Interviewer: What is the target, and what are we starting from?

Designer: It is an ATP/GTP-binding protein from Actinomycetes, and the sequence here may be just one domain of it. The binder is a 63-residue minibinder. Every structure and every outcome we discuss is computed by a prediction model; no assay has measured any of it.

Interviewer: Here are the two sequences.

Target: MWLPSGPAAPEPVDPEALARQVLSGMNLEPVDIGMAPTPIEQDPDSMGLVGAPNWMWVRDPGPTTWGPLTDTGSEGAVTVTVAAQVDEAVWDMGDGSSVTCTSPGDPYDTAYGVRESPSCGHRYERTSRGQPDQAYAVSATTQWSVEWEASTGATGTLEVDPLTSTVHVRIGERQVIEQ
Starting binder: REFRLEDFKFKSPDDENFYQQMKSFIKKQLKKLGLSLDESIIYELAEEYYEAKKQGKKLIIRF

Interviewer: Where on the target does the binder sit?

Designer: On three neighbouring patches. One is a loop around D45, M47 and L49. Another runs from Y108 through T110 to V114. The third is a strand, E173 to I177, with charged, polar and greasy side chains. In the starting model, the binder's loop at L35 to L37 meets the first patch, its second helix lies across the middle, and its last strand, K58 to F63, pairs with the target's strand.

Interviewer: The first substitution is R62->E, in that last strand. Assuming the variant were built, would it beat the parent sequence at binding the target?

Designer: Probably not; it is predicted to fall short. R62 pairs through its backbone with the target's E173, forms a salt bridge to it and hydrogen-bonds to Q175. With E62 the model no longer settles on a placement. A likely reason is charge: glutamate brings a second negative group towards E173.

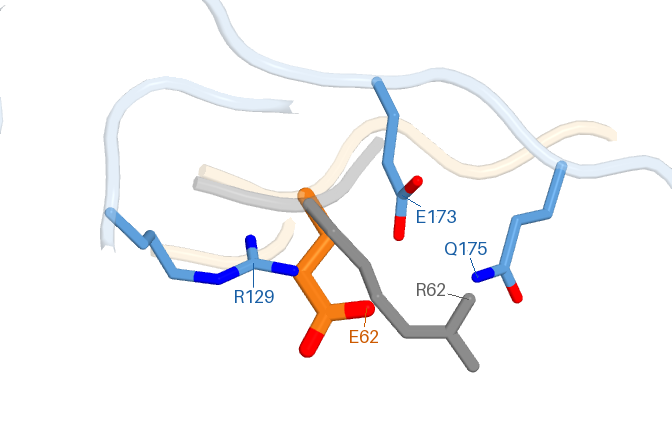
Close-up of R62->E with the target's R129, E173 and Q175; the old side chain is gray, the new one orange and the target's residues blue. In every panel, a dashed line is a polar contact in that particular model; the text goes by what most predictions agree on, which may be fewer bonds.

Interviewer: Next is D38->W, in the loop before the second helix. Does predicted binding rise?

Designer: No, it stays about flat, so the parent sequence is unchanged. D38 makes only slight contact with the target's Y108 and T110. W38 lies against A36 and Y108 instead. The larger aromatic surface finds neighbours, but apparently no net advantage.

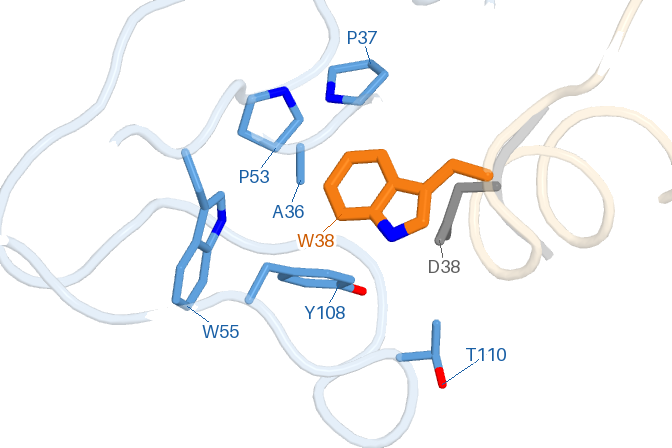
Close-up of D38->W with the target's A36, P37, P53, W55, Y108 and T110.

Interviewer: Now E48->W, on the second helix. Is the variant a poorer predicted binder than the parent sequence?

Designer: Yes, a much poorer one. E48 contacts the target's R174 and forms a salt bridge with it. Tryptophan has no charge to offer that arginine, which may be why the model loses a trustworthy arrangement here.

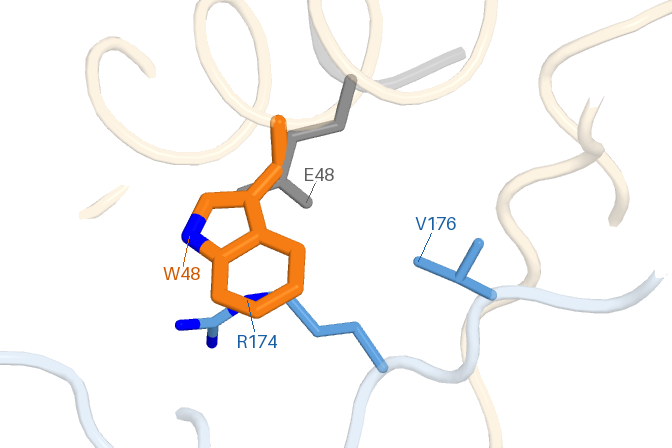
Close-up of E48->W with the target's R174 and V176.

Interviewer: The next round tries I60->E, in the middle of the last strand. If built, would it be expected to beat the parent sequence?

Designer: Probably not; the prediction is worse. I60 pairs backbone to backbone with the target's Q175, while its side chain rests on Q175 and I177. E60 gives no dependable placement. Putting a charge where a greasy side chain meets I177 is a plausible cause.

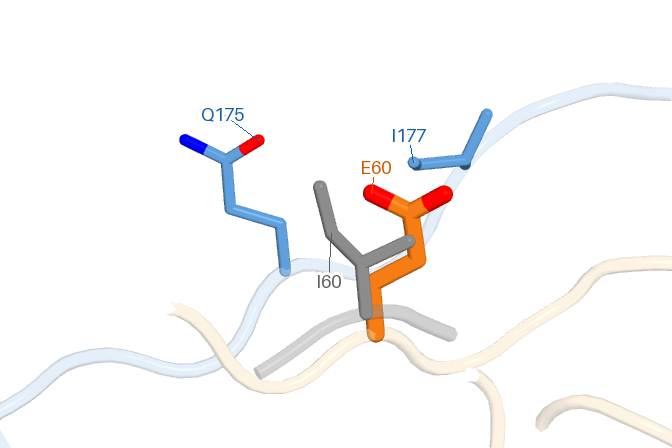
Close-up of I60->E with the target's Q175 and I177.

Interviewer: K58->V starts the same strand. Does predicted binding rise or fall?

Designer: It rises, and V58 is carried forward into the parent sequence. Both residues keep the backbone pairing with the target's I177 and touch Q179. The lysine's side-chain contact with I177 is no longer listed, so the contacts alone don't explain the gain. Valine does remove a charge beside a greasy neighbour, which may help.

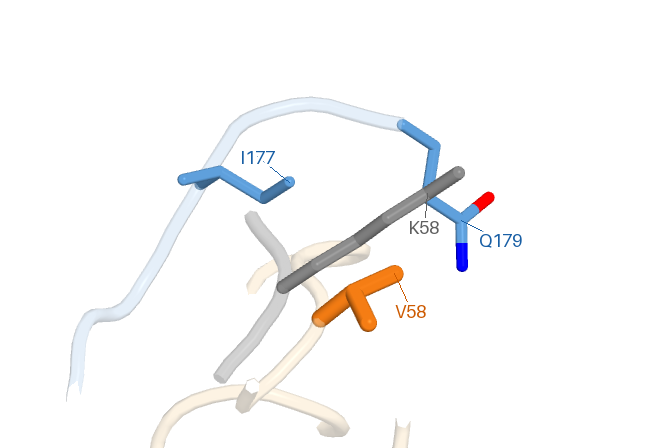
Close-up of K58->V with the target's I177 and Q179.

Interviewer: Back to the helix with E48->R. Is this a poorer predicted binder than the parent sequence?

Designer: Yes, by a wide margin. The glutamate's salt bridge to the target's R174 goes, and the model cannot place R48 with confidence. Arginine facing arginine means like charges, so repulsion is the natural inference.

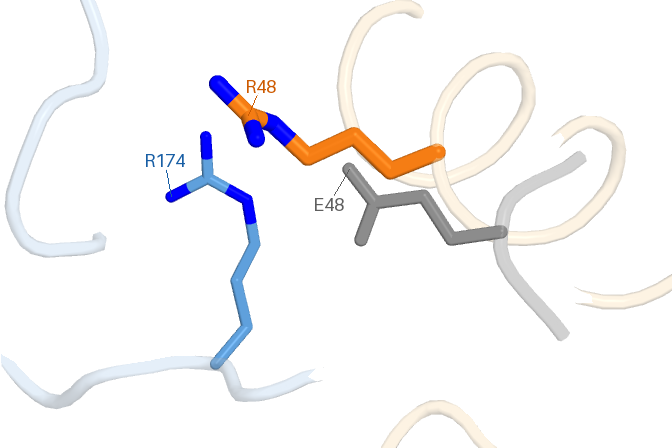
Close-up of E48->R with the target's R174.

Interviewer: L35->Y is in the loop that meets the first patch. Would this variant, if made, be likely to beat the parent sequence?

Designer: Probably not; it is predicted to be worse. Leucine and tyrosine both rest on the target's M47, so the contacts don't show why. Tyrosine is bulkier and carries a polar hydroxyl, and either could make it a less comfortable partner.

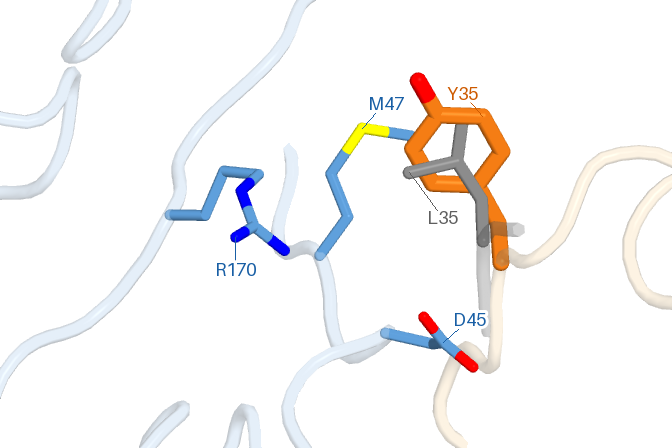
Close-up of L35->Y with the target's D45, M47 and R170.

Interviewer: I60->V returns to the middle of the strand. Does predicted binding go up?

Designer: Yes, it goes up, and V60 joins V58 in the parent sequence. The backbone pairing with the target's Q175 and the contact with I177 both remain, though the side chain no longer touches Q175. Away from the change, the binder's D38 now hydrogen-bonds to T110, while E39 leaves T110. Valine stays greasy but is smaller, which may fit better.

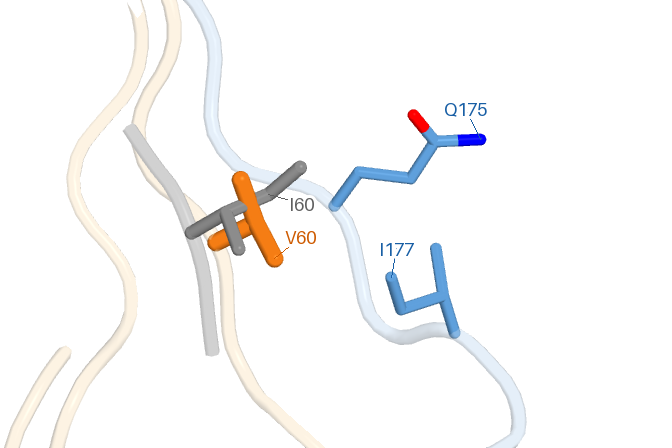
Close-up of I60->V with the target's Q175 and I177.

Interviewer: F63->H changes the binder's last residue. Is it a poorer predicted binder than the parent sequence?

Designer: Yes, far poorer, despite a longer contact list. F63 sits against the target's M47. H63 does too, and adds contact and a hydrogen bond with R170, plus a backbone hydrogen bond to R129. Meanwhile D38 swaps its bond to T110 for contacts with P37 and T38, and S40 loses Y108 and G113. Histidine is more polar than phenylalanine, so a weaker greasy contact with M47 may outweigh the additions.

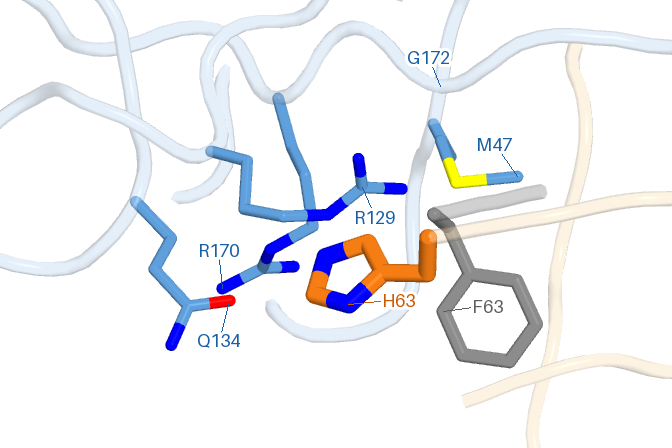
Close-up of F63->H with the target's M47, R129, Q134, R170 and G172.

Interviewer: R62->V puts a small greasy residue where the arginine is. Supposing it were built, would it beat the parent sequence?

Designer: Probably not; the predicted drop is large. The backbone pairing with the target's E173 survives, but the side chain now touches Q175 rather than E173, and the arginine's hydrogen bond to Q175 is gone. The binder's K57 picks up contact with I177. Losing polar contact may contribute, but these changes don't explain so large a drop.

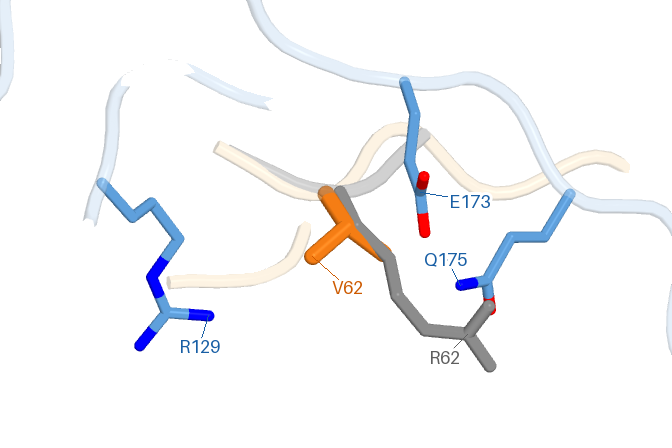
Close-up of R62->V with the target's R129, E173 and Q175.

Interviewer: And R62->H, at the same position? Does predicted binding change?

Designer: No, it stays about level, and R62 is kept. H62 holds on to everything R62 has in the current model: backbone pairing and side-chain contact with the target's E173, and a hydrogen bond to Q175. Histidine is also polar, which fits that result.

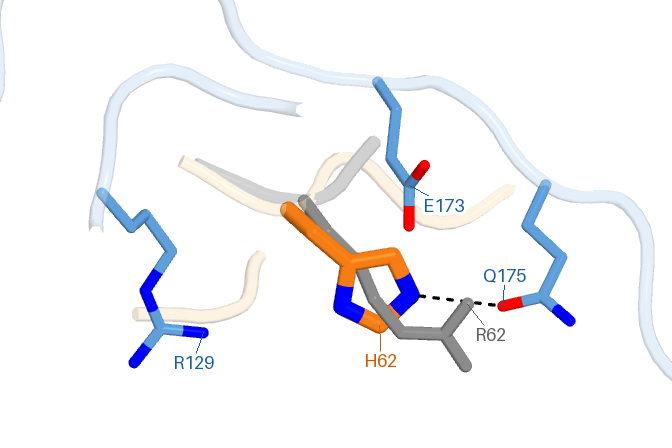
Close-up of R62->H with the target's R129, E173 and Q175.

Interviewer: V60->Q makes the middle of the strand polar. Is it a poorer predicted binder than the parent sequence?

Designer: Yes, much poorer. Q60 keeps the backbone pairing with the target's Q175, adds a side-chain hydrogen bond to it and still touches I177. Elsewhere, S36 bonds to D43 and E39 meets T110, but D38 loses its bond to T110, and R62 comes near the like-charged R129. The likeliest reason is polarity: glutamine is a poor match for greasy I177.

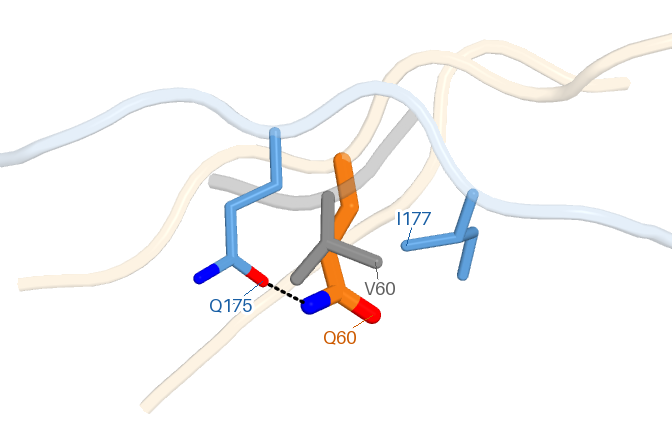
Close-up of V60->Q with the target's Q175 and I177.

Interviewer: I41->L swaps one greasy residue for another near the start of the second helix. Would it be expected to beat the parent sequence?

Designer: Most likely, yes, and L41 is carried forward. Both side chains rest on the target's L49. Elsewhere, D38 now also touches T110, and R62 regains its salt bridge with E173. The two residues have the same atoms in a different shape, so a better fit is possible, but the direct contacts don't demonstrate it.

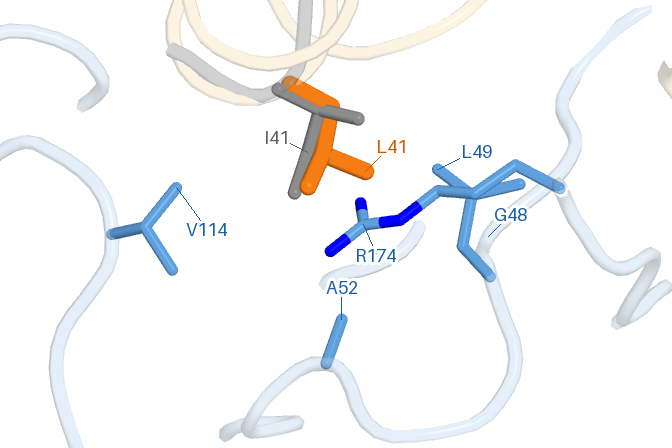
Close-up of I41->L with the target's G48, L49, A52, V114 and R174.

Interviewer: A52->D is further along that helix, on the binder. Does predicted binding rise?

Designer: No, it falls. Alanine and aspartate both touch the target's V176, but a charge suits that greasy side chain less well, which may be the reason. Two salt bridges also vanish elsewhere: K57 with E178, and R62 with E173.

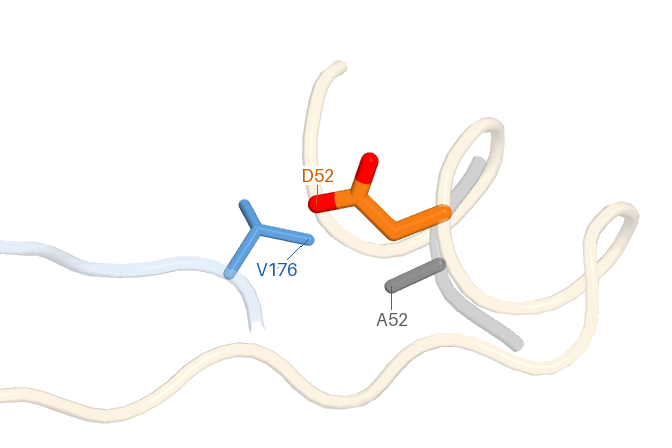
Close-up of the binder's A52->D with the target's V176.

Interviewer: D38->N removes a charge from the loop. Is it a poorer predicted binder than the parent sequence?

Designer: No, roughly an equivalent one, so D38 stays. N38 still touches the target's T110 but drops the hydrogen bond to it. Next door, S40 trades its backbone hydrogen bond to T110 for a side-chain bond to that residue's backbone. One bond replacing another may be why little changes.

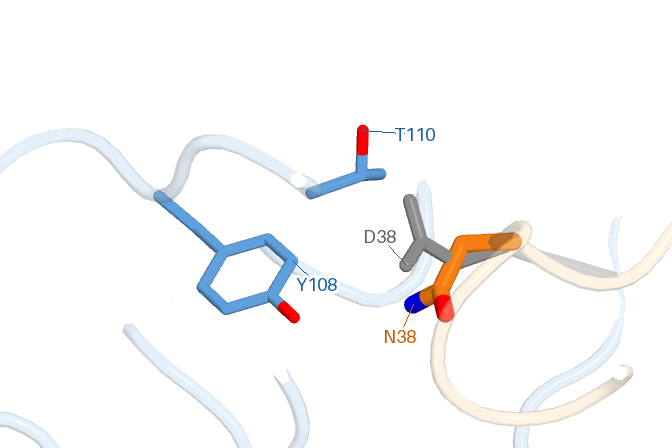
Close-up of D38->N with the target's Y108 and T110.

Interviewer: L37->G strips the side chain from the middle of the binder's loop. If built, would it beat the parent sequence?

Designer: Probably not; it is predicted to be far worse. L37 sits against the target's M47 and L49, and G37 keeps no steady contact. The neighbours shift too: S36 loses its backbone pairing with M47 and its contact with D45, though it bonds to D43. D38 loses its bond to T110, while E39 touches T110. The missing greasy side chain is the simplest explanation.

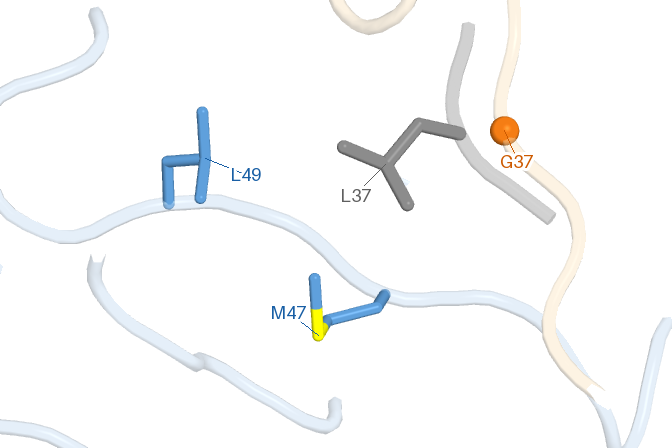
Close-up of L37->G with the target's M47 and L49.

Interviewer: S40->Y puts a large aromatic at the start of the helix. Does predicted binding move?

Designer: Hardly; it stays about flat, and S40 remains. Serine's hydrogen bonds to the target's Y108 and T110 go, as does its contact with G113. Y40 instead touches A36, Y108 and V114 and bonds to the backbone of P53. S36 also gains a bond to D43, and D38 moves from T110 to T38. Gains and losses seem to offset each other.

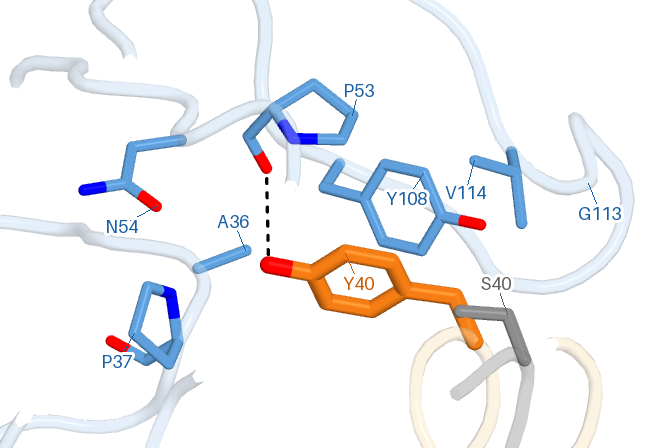
Close-up of S40->Y with the target's A36, P37, P53, N54, Y108, G113 and V114.

Interviewer: R62->L tests a longer greasy side chain than valine. Is it a poorer predicted binder than the parent sequence?

Designer: No, about an equivalent one, so R62 stays. L62 gives up the salt bridge to the target's E173 and the hydrogen bond to Q175, yet keeps the backbone pairing and touches both residues. Its greater reach than valine may help, though that is only an inference.

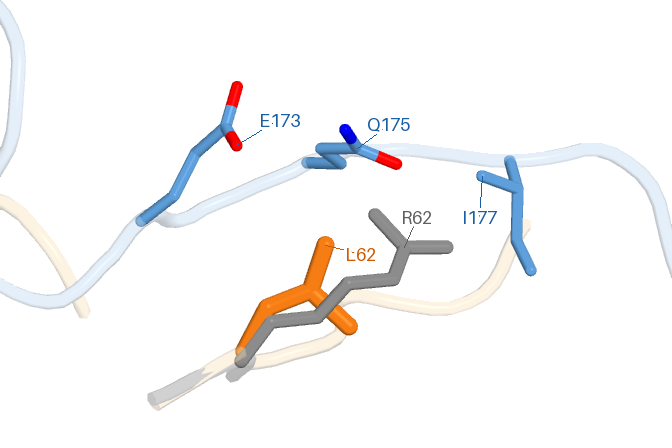
Close-up of R62->L with the target's E173, Q175 and I177.

Interviewer: So which design finishes as the best?

Designer: The one carrying I41->L, K58->V and I60->V. It is predicted to bind far better than the starting design, with a confidently modelled interface.

Final binder: REFRLEDFKFKSPDDENFYQQMKSFIKKQLKKLGLSLDESLIYELAEEYYEAKKQGKVLVIRF

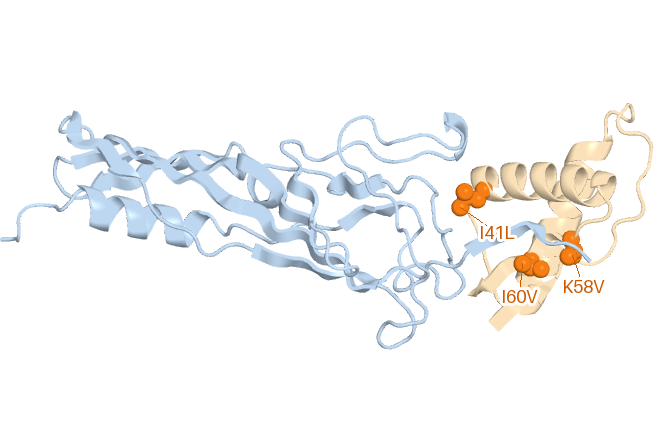
The whole final complex, with the target pale blue, the binder pale orange and the side chains that differ from the start shown as orange spheres.

Interviewer: What does this target want from a binder?

Designer: The predictions favor greasy side chains against its greasy spots. In the loop, that means leucine at 35 and 37, facing M47 and L49; removing the side chain at 37 is especially costly. Leucine is preferred to isoleucine at 41, over L49, and phenylalanine to histidine at 63, against M47.

Interviewer: And along the strand?

Designer: Keep the backbone pairing, and favor valine at 58 and 60. At 60, avoid glutamate and glutamine, even when glutamine gains a hydrogen bond. Position 62 is subtler: arginine, histidine and leucine come out about even, while glutamate is worse and valine much worse, for reasons the contacts don't settle.

Interviewer: Where does charge matter?

Designer: At 48, glutamate facing the target's R174 is strongly favored over tryptophan or arginine. At 52, small, uncharged alanine is favored over aspartate beside V176. Positions 38 and 40 look forgiving in the substitutions tried. The broader lesson is that a longer contact list does not guarantee better predicted binding; the chemistry has to suit the neighbour.